Mutating a minibinder against a FeoA-like protein

The starting design is a helical minibinder of 80 residues that finds no reliable position on its target, a ferrous iron transporter FeoA-like domain-containing protein from the PVC group. Every structure and binding effect described here is computed, not measured.

Target sequence: MKLKKFKRGSQGRVVSFVTEDRSYREKLLRMGLTLDAEFTVIRTSLFRGPVELEVKGSRLVLRSDEADGIEVEAL

Starting design: SRKREIMERIYNYLDFKVQDPSLPVSERLKYLIILFVLVMKADDPEFKKNLKKLIALFKEDVQDHPKELAVVEKLQKIIN

Predicted structure:
Amino acid sequence: MKLKKFKRGSQGRVVSFVTEDRSYREKLLRMGLTLDAEFTVIRTSLFRGPVELEVKGSRLVLRSDEADGIEVEAL
Amino acid sequence: SRKREIMERIYNYLDFKVQDPSLPVSERLKYLIILFVLVMKADDPEFKKNLKKLIALFKEDVQDHPKELAVVEKLQKIIN
């Protein structure tokens, strides 16, 4: 499932990374967005805009193309 | 269309600023008013529908801010 389907305040978990960009994936991992990491959606936007997550006490903003590079599940 | 795409990008920028918890609510309200004027001028149902949602969300963030709350309630009445 994709992050775009989540609403503000919803919680989820990272299932897998579908991006082939290793440098981007390493950046996400360093910021705490690891496999099985739980997150809360803080800000959303429409029209292919960014999303902000809270993961392990930190905030992370993903562009639309970045958010499409992960698979998640709702909690 | 190019005009639609430009409006969508402007909407996303301002929408995200309105939701930015690192900014004071007074500054976030400034962005909301700018976005409100743009959306009402565009008179597009999709932008209006999403702006109504954003106003409702921001209203929750300003419940303990009487000056900002009063302005938000006026915007909500106008667009609804």
């Amino acid at each position: 499932m994709k992050l775009k389907k989540f609403k503000r305040g919803s919680q989820g978990r990272v299932v897998s990374f579908v991006t082939e960009d290793r440098s981007y994936r390493e950046k996400l991992l360093r910021m705490g967005l690891t496999l099985d990491a739980e997150f809360t959606v803080i800000r959303t936007s429409l029209f292919r805009g960014p999303v902000e997550l809270e993961v392990k006490g930190s905030r992370l903003v993903l562009r639309s193309d970045e958010a499409d590079g992960i698979e998640v599940e709702a909690l | 269309s190019r005009k639609r795409e430009i409006m969508e990008r402007i909407y996303n920028y301002l929408d995200f600023k309105v939701q930015d918890p690192s900014l004071p609510v007074s500054e976030r309200l400034k962005y909301l008013i700018i976005l409100f004027v743009l959306v009402m001028k565009a008179d597009d149902p999709e932008f209006k529908k999403n702006l109504k949602k954003l106003i409702a969300l921001f209203k929750e963030d300003v419940q303990d801010h009487p000056k900002e709350l009063a302005v938000v309630e006026k915007l909500q009445k106008i667009i609804n």

Each candidate is made from the parent sequence, the best design so far, and compared with it. Mutations always refer to the binder.

1. Does p.Gln19Trp in helix 1, with p.Asp20Gln in the adjoining loop, weaken the interaction with the target? Yes, the predicted interaction weakens. The pair adds a bulky ring and removes a negative charge, but neither design docks reliably, so contacts cannot explain the loss.

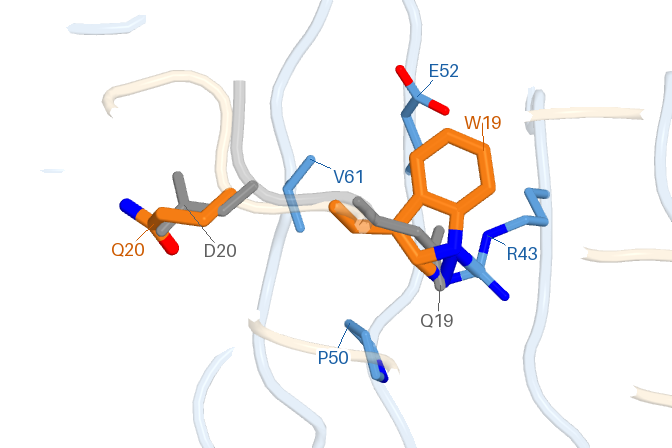
Mutations p.Gln19Trp and p.Asp20Gln, with the parent overlaid on the new pose, showing old side chains in gray, new ones in orange and target Arg43, Pro50, Glu52 and Val61 in blue. These views use one predicted model apiece and draw its polar contacts as dashes; only those that persist from model to model count as bonds in the text.

2. Is a candidate with p.Phe16Val in helix 1 and p.Glu46Met in helix 3 expected to keep, gain or lose binding? It is expected to lose binding. Valine offers less nonpolar surface than phenylalanine and suits helices less well, though the placement remains uncertain and either mutation could be responsible.

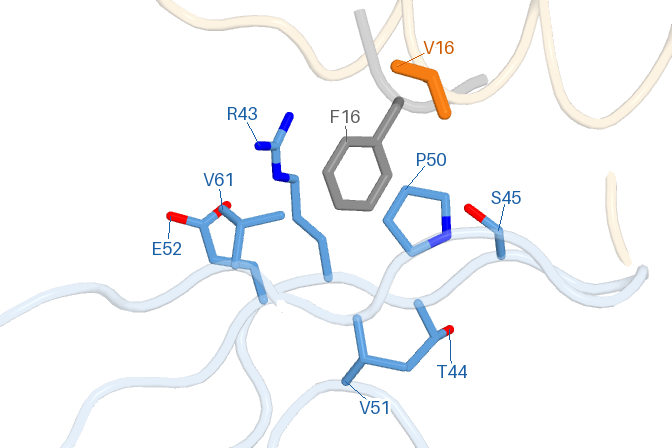
Mutation p.Phe16Val with target Arg43, Thr44, Pro50, Val51 and Val61.

3. Do p.Glu8Gln in helix 1, p.Asp20Val in the loop and p.Glu46Gln in helix 3 leave binding unchanged? No, predicted binding goes down. Each removes a negative charge, which might reduce attraction to the target's arginines, but there is no dependable pose to confirm this.

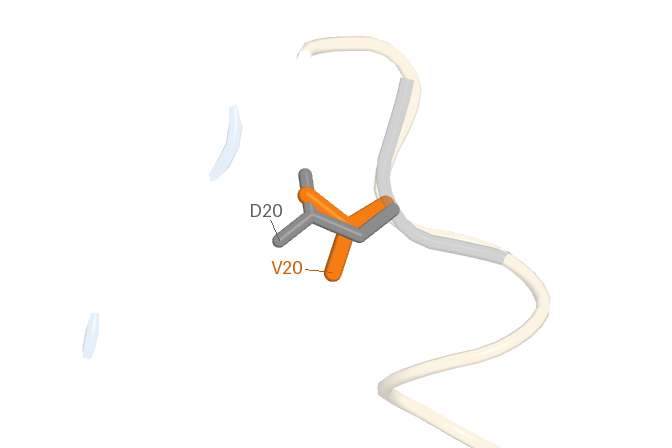
Mutation p.Asp20Val, with the parent overlaid on the new pose and no target residue near enough to draw.

4. Does p.Tyr11Phe in helix 1 strengthen or weaken the complex? It does neither, as modelled. The ring stays and only its hydroxyl goes. The binder still has no settled position, and the mutation is not kept.

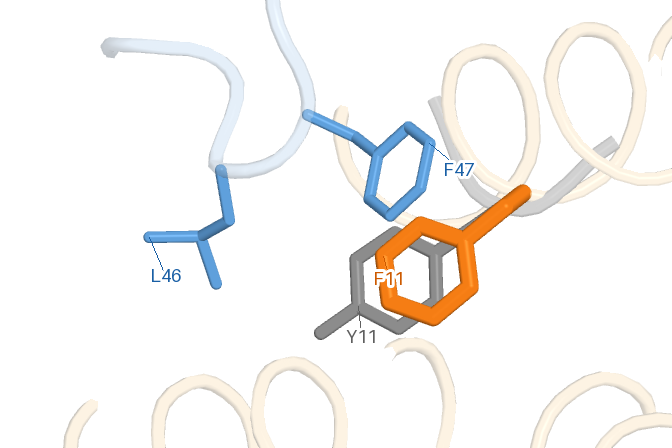
Mutation p.Tyr11Phe with target Leu46 and Phe47.

5. Would p.Gln19Tyr in helix 1 and p.Pro21Tyr in the loop make a stronger or a weaker candidate? Weaker, the prediction suggests. Aromatic rings replace an amide and a proline that may stiffen the loop, yet no clear interface emerges.

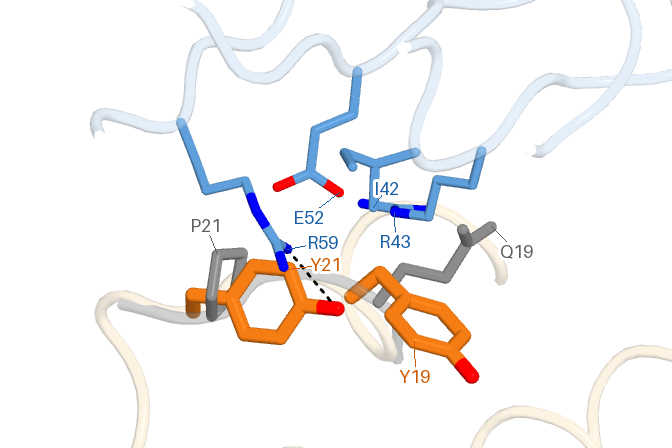
Mutations p.Gln19Tyr and p.Pro21Tyr, parent overlaid, with target Ile42, Arg43, Glu52 and Arg59.

6. With p.Phe16Gln in helix 1, does the binder become less sticky toward the target? Yes, it is predicted to be less sticky. Because this mutation stands alone, it suggests that a nonpolar ring serves better here than a polar amide, even without a trustworthy pose.

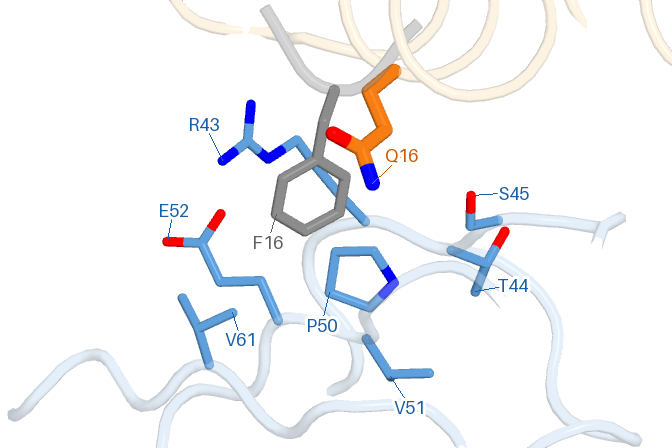
Mutation p.Phe16Gln with target Arg43, Thr44, Pro50, Val51 and Val61.

7. Do p.Tyr11Met and p.Asn12Asp in helix 1, with p.Asp61Trp in helix 3, weaken the interaction? Yes, the computed interaction weakens. Helix 1 loses a ring and gains a charge while helix 3 does the reverse. With docking unresolved, these effects cannot be separated.

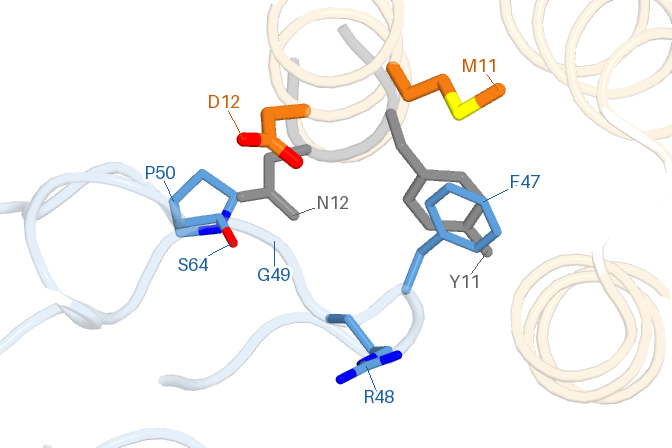
Mutations p.Asn12Asp and p.Tyr11Met, parent overlaid, with target Phe47, Arg48, Gly49 and Pro50.

8. Should we expect p.Asn12Ile and p.Phe16His, both in helix 1, to preserve, raise or lower binding? We should expect lower binding. Isoleucine cannot make asparagine's side-chain hydrogen bonds, and histidine is more polar than phenylalanine. No reliable contacts show which matters.

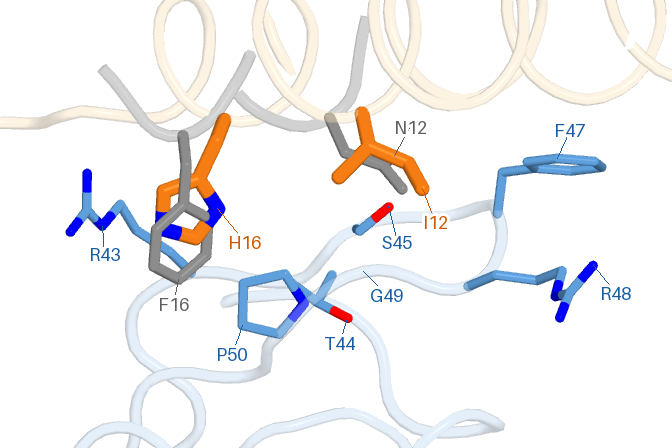
Mutations p.Phe16His and p.Asn12Ile with target Arg43, Phe47, Arg48, Gly49 and Pro50.

9. Do p.Asn12Glu, p.Phe16Glu and p.Gln19Glu leave binding unchanged? No, predicted binding falls. Lining one face of helix 1 with glutamates leaves the binder unplaced, and any attraction to target arginines apparently fails to repay what is removed.

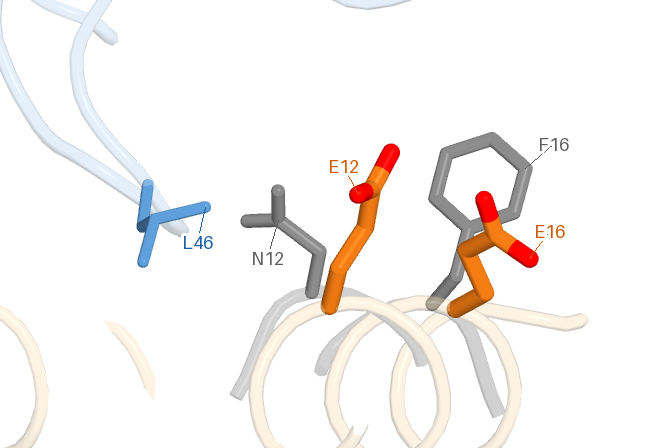
Mutations p.Phe16Glu and p.Asn12Glu, parent overlaid, with target Leu46.

10. Do p.Phe16Asp and p.Gln19Tyr in helix 1, with p.Phe47Thr in helix 3, strengthen or weaken the complex? They weaken the modelled complex. Two binder phenylalanines give way to small polar residues, plausibly costing nonpolar packing, although the pose is too uncertain to tell.

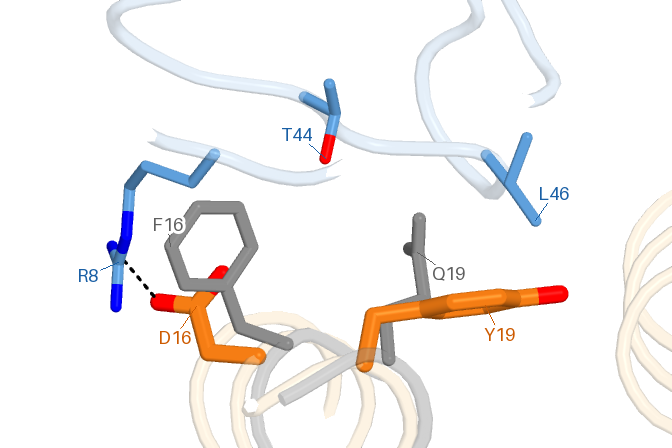
Mutations p.Phe16Asp and p.Gln19Tyr, parent overlaid, with target Arg8, Thr44 and Leu46.

11. Would p.Phe16Asn in helix 1 and p.Asp20Ser in the loop give a stronger or a weaker binder? Weaker, by prediction, and again without a settled pose. Every candidate replacing binder Phe16 or Asp20 has fared worse, though only Phe16 has been changed alone. The starting design remains the parent sequence.

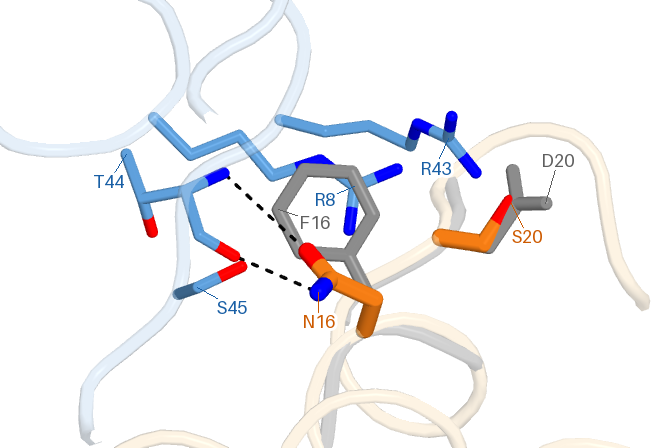
Mutations p.Phe16Asn and p.Asp20Ser, parent overlaid, with target Arg8, Arg43, Thr44 and Ser45.

12. With p.Ser22Asp in the loop and p.Asp61Trp in helix 3, does the binder become less sticky? No, it is predicted to be stickier, and it becomes the parent sequence. A credible pose now appears, with binder Trp61 resting against target Arg8 and binder Asp22 just grazing target Arg59. A broad aromatic ring suits arginine's flat, charged end, and aspartate offers a complementary charge. Neither mutation can take sole credit, and p.Asp61Trp also appears in candidate 7, which fares worse with different companions.

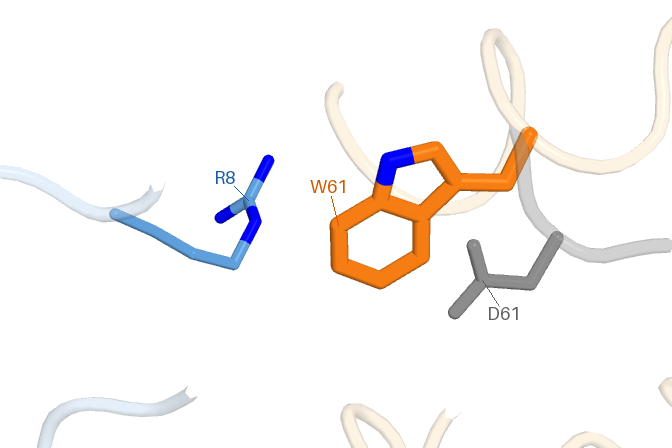
Mutation p.Asp61Trp with target Arg8.

13. Do p.Tyr11Phe in helix 1, p.Asn50Ile in helix 3 and p.Asp64Asn in a loop weaken the interaction? No, the predicted interaction tightens greatly, and all three enter the parent sequence. Binder Asn50 meets only target Leu46, whereas Ile50 lies against both Leu46 and Phe47, a nonpolar match for this greasy loop. Binder Phe11 keeps the tyrosine's contact with target Phe47 but gives up Leu46, and position 64 has no lasting contact before or after. Binder Asn12 shifts its packing from target Phe47 to Arg48, and its hydrogen bonding from the backbone of Phe47 to that of Arg48 and Gly49, while binder Leu57 leaves target Arg8. Since p.Tyr11Phe alone is neutral in the starting design, Ile50 is a tempting explanation, but no candidate isolates it.

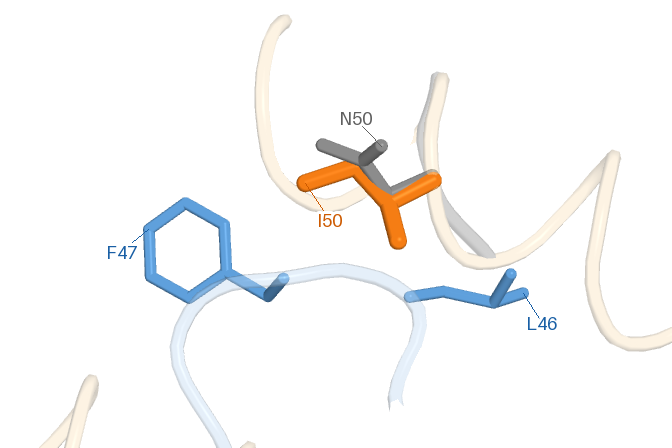
Mutation p.Asn50Ile, parent overlaid, with target Leu46 and Phe47.

14. Is a candidate with p.Asn12Ser, p.Arg28Asp and p.Lys53Tyr, in helices 1, 2 and 3 respectively, expected to keep, gain or lose binding? It is expected to lose a great deal, and is set aside. In the parent sequence, Asn12 hydrogen-bonds to the backbone of target Arg48 and Gly49, Arg28 sits near the like-charged target Arg8, and Lys53 brushes target Leu46. The candidate no longer docks convincingly. Serine may be too short to keep those bonds, but the other mutations could contribute too.

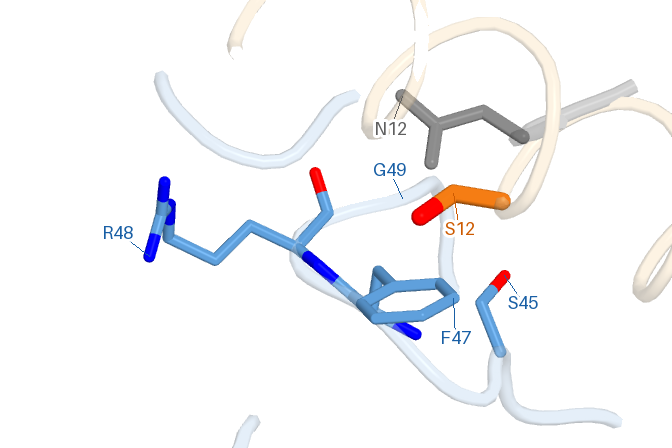
Mutation p.Asn12Ser with target Ser45, Phe47, Arg48 and Gly49.

15. Does p.Lys53Glu in helix 3 leave binding unchanged? No, predicted binding drops sharply, so Lys53 stays. Either side chain only skims target Leu46, so the local contact does not explain the result. Farther away, binder Asn12 loses its hydrogen bonds to target Arg48 and Gly49 and returns to the backbone of target Phe47, suggesting that the charge reversal acts indirectly on how the binder sits.

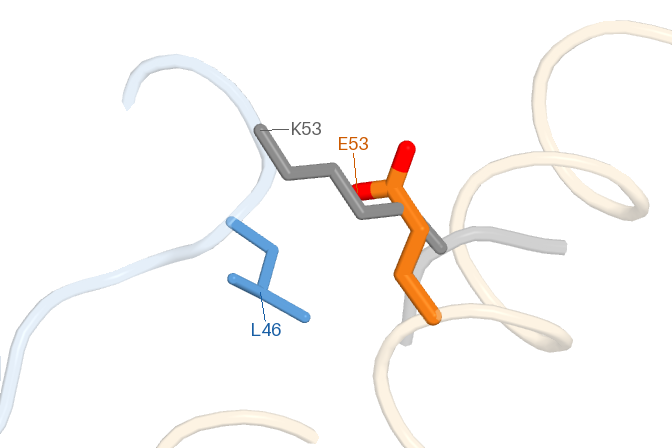
Mutation p.Lys53Glu with target Leu46.

16. Does p.Arg28Asn in helix 2 strengthen or weaken the complex? It strengthens the modelled complex and joins the parent sequence. Binder Arg28 holds a positive charge near target Arg8, whereas neutral Asn28 makes no persistent contact, so relief of repulsion is a likely reason. Candidate 14 also removes this arginine, but its other mutations may mask any benefit. Meanwhile, the backbone of binder Gln19 gains a hydrogen bond to target Arg8, and packing is lost between Gln19 and target Arg43 and between binder Leu57 and target Leu46.

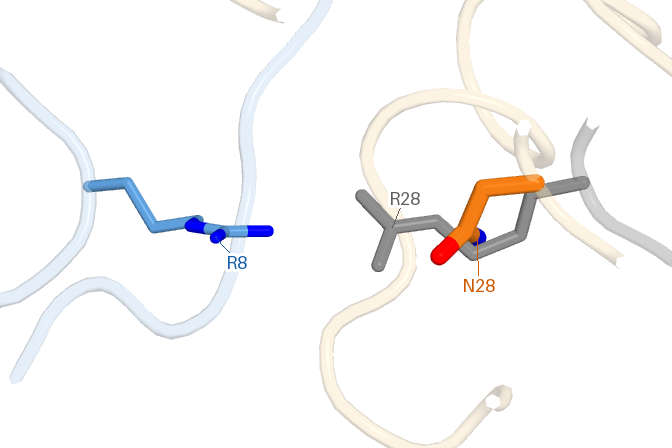
Mutation p.Arg28Asn with target Arg8.

17. Would p.Phe11Trp in helix 1 make a stronger or a weaker candidate? Much weaker, the prediction suggests, so Phe11 stays. Both rings lean on target Phe47, but with tryptophan, binder Asn12 loses its packing against target Arg48 and its hydrogen bonds to the backbone of Arg48 and Gly49. Tyrosine at position 11 also comes without those bonds, so a ring larger than phenylalanine's may disturb its neighbor's fit.

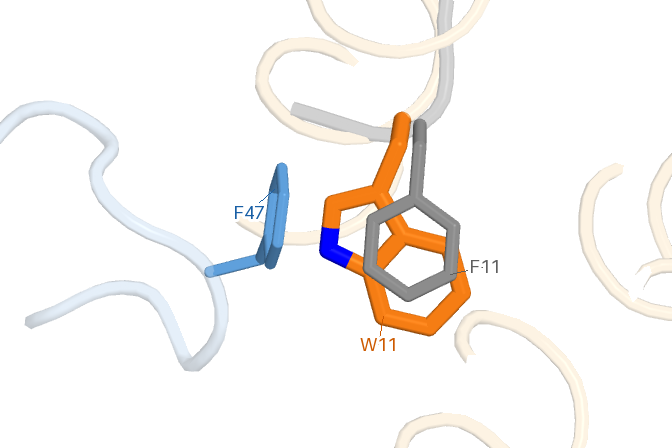
Mutation p.Phe11Trp with target Phe47.

The best design overall is candidate 16, carrying p.Tyr11Phe, p.Ser22Asp, p.Arg28Asn, p.Asn50Ile, p.Asp61Trp and p.Asp64Asn. It is predicted to bind far better than the starting design, with a confidently modelled interface.

Final design: SRKREIMERIFNYLDFKVQDPDLPVSENLKYLIILFVLVMKADDPEFKKILKKLIALFKEWVQNHPKELAVVEKLQKIIN

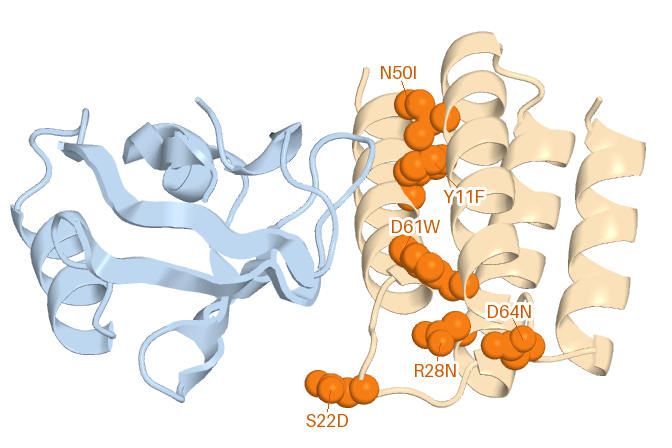
The whole final complex, with the target in pale blue, the binder in pale orange and side chains that differ from the start as orange spheres.

The predictions favor a binder that surrounds target Leu46 and Phe47 with nonpolar side chains, here the binder's Phe11, Phe47, Ile50 and Leu54. They also favor short polar residues that hydrogen-bond to the same loop's backbone: binder Asn12 to target Arg48 and Gly49, and binder Asp15 to target Leu46. Phenylalanine is preferred at binder position 16, where it nestles against target Arg43, Thr44, Pro50, Val51 and Val61, which may explain why every candidate replacing it fares worse.

Around this center, the modelled interface gives the target's arginines suitable partners. Binder Glu8, Asp20 and Asp22 form salt bridges with target Arg48, Arg43 and Arg59 respectively, although Asp22 also lies near the like-charged target Glu52. Binder Pro21 rests on target Ile42 and Arg43, and binder Trp61 offers its ring to target Arg8.

On the binder, the predictions argue against a positive charge at position 28, tryptophan at 11, glutamate at 53 and smaller or polar residues at 16. They also favor keeping Asn12 and Asp20, though that evidence comes from combined mutations, and avoiding any change that pulls Asn12 away from the backbone of target Arg48 and Gly49.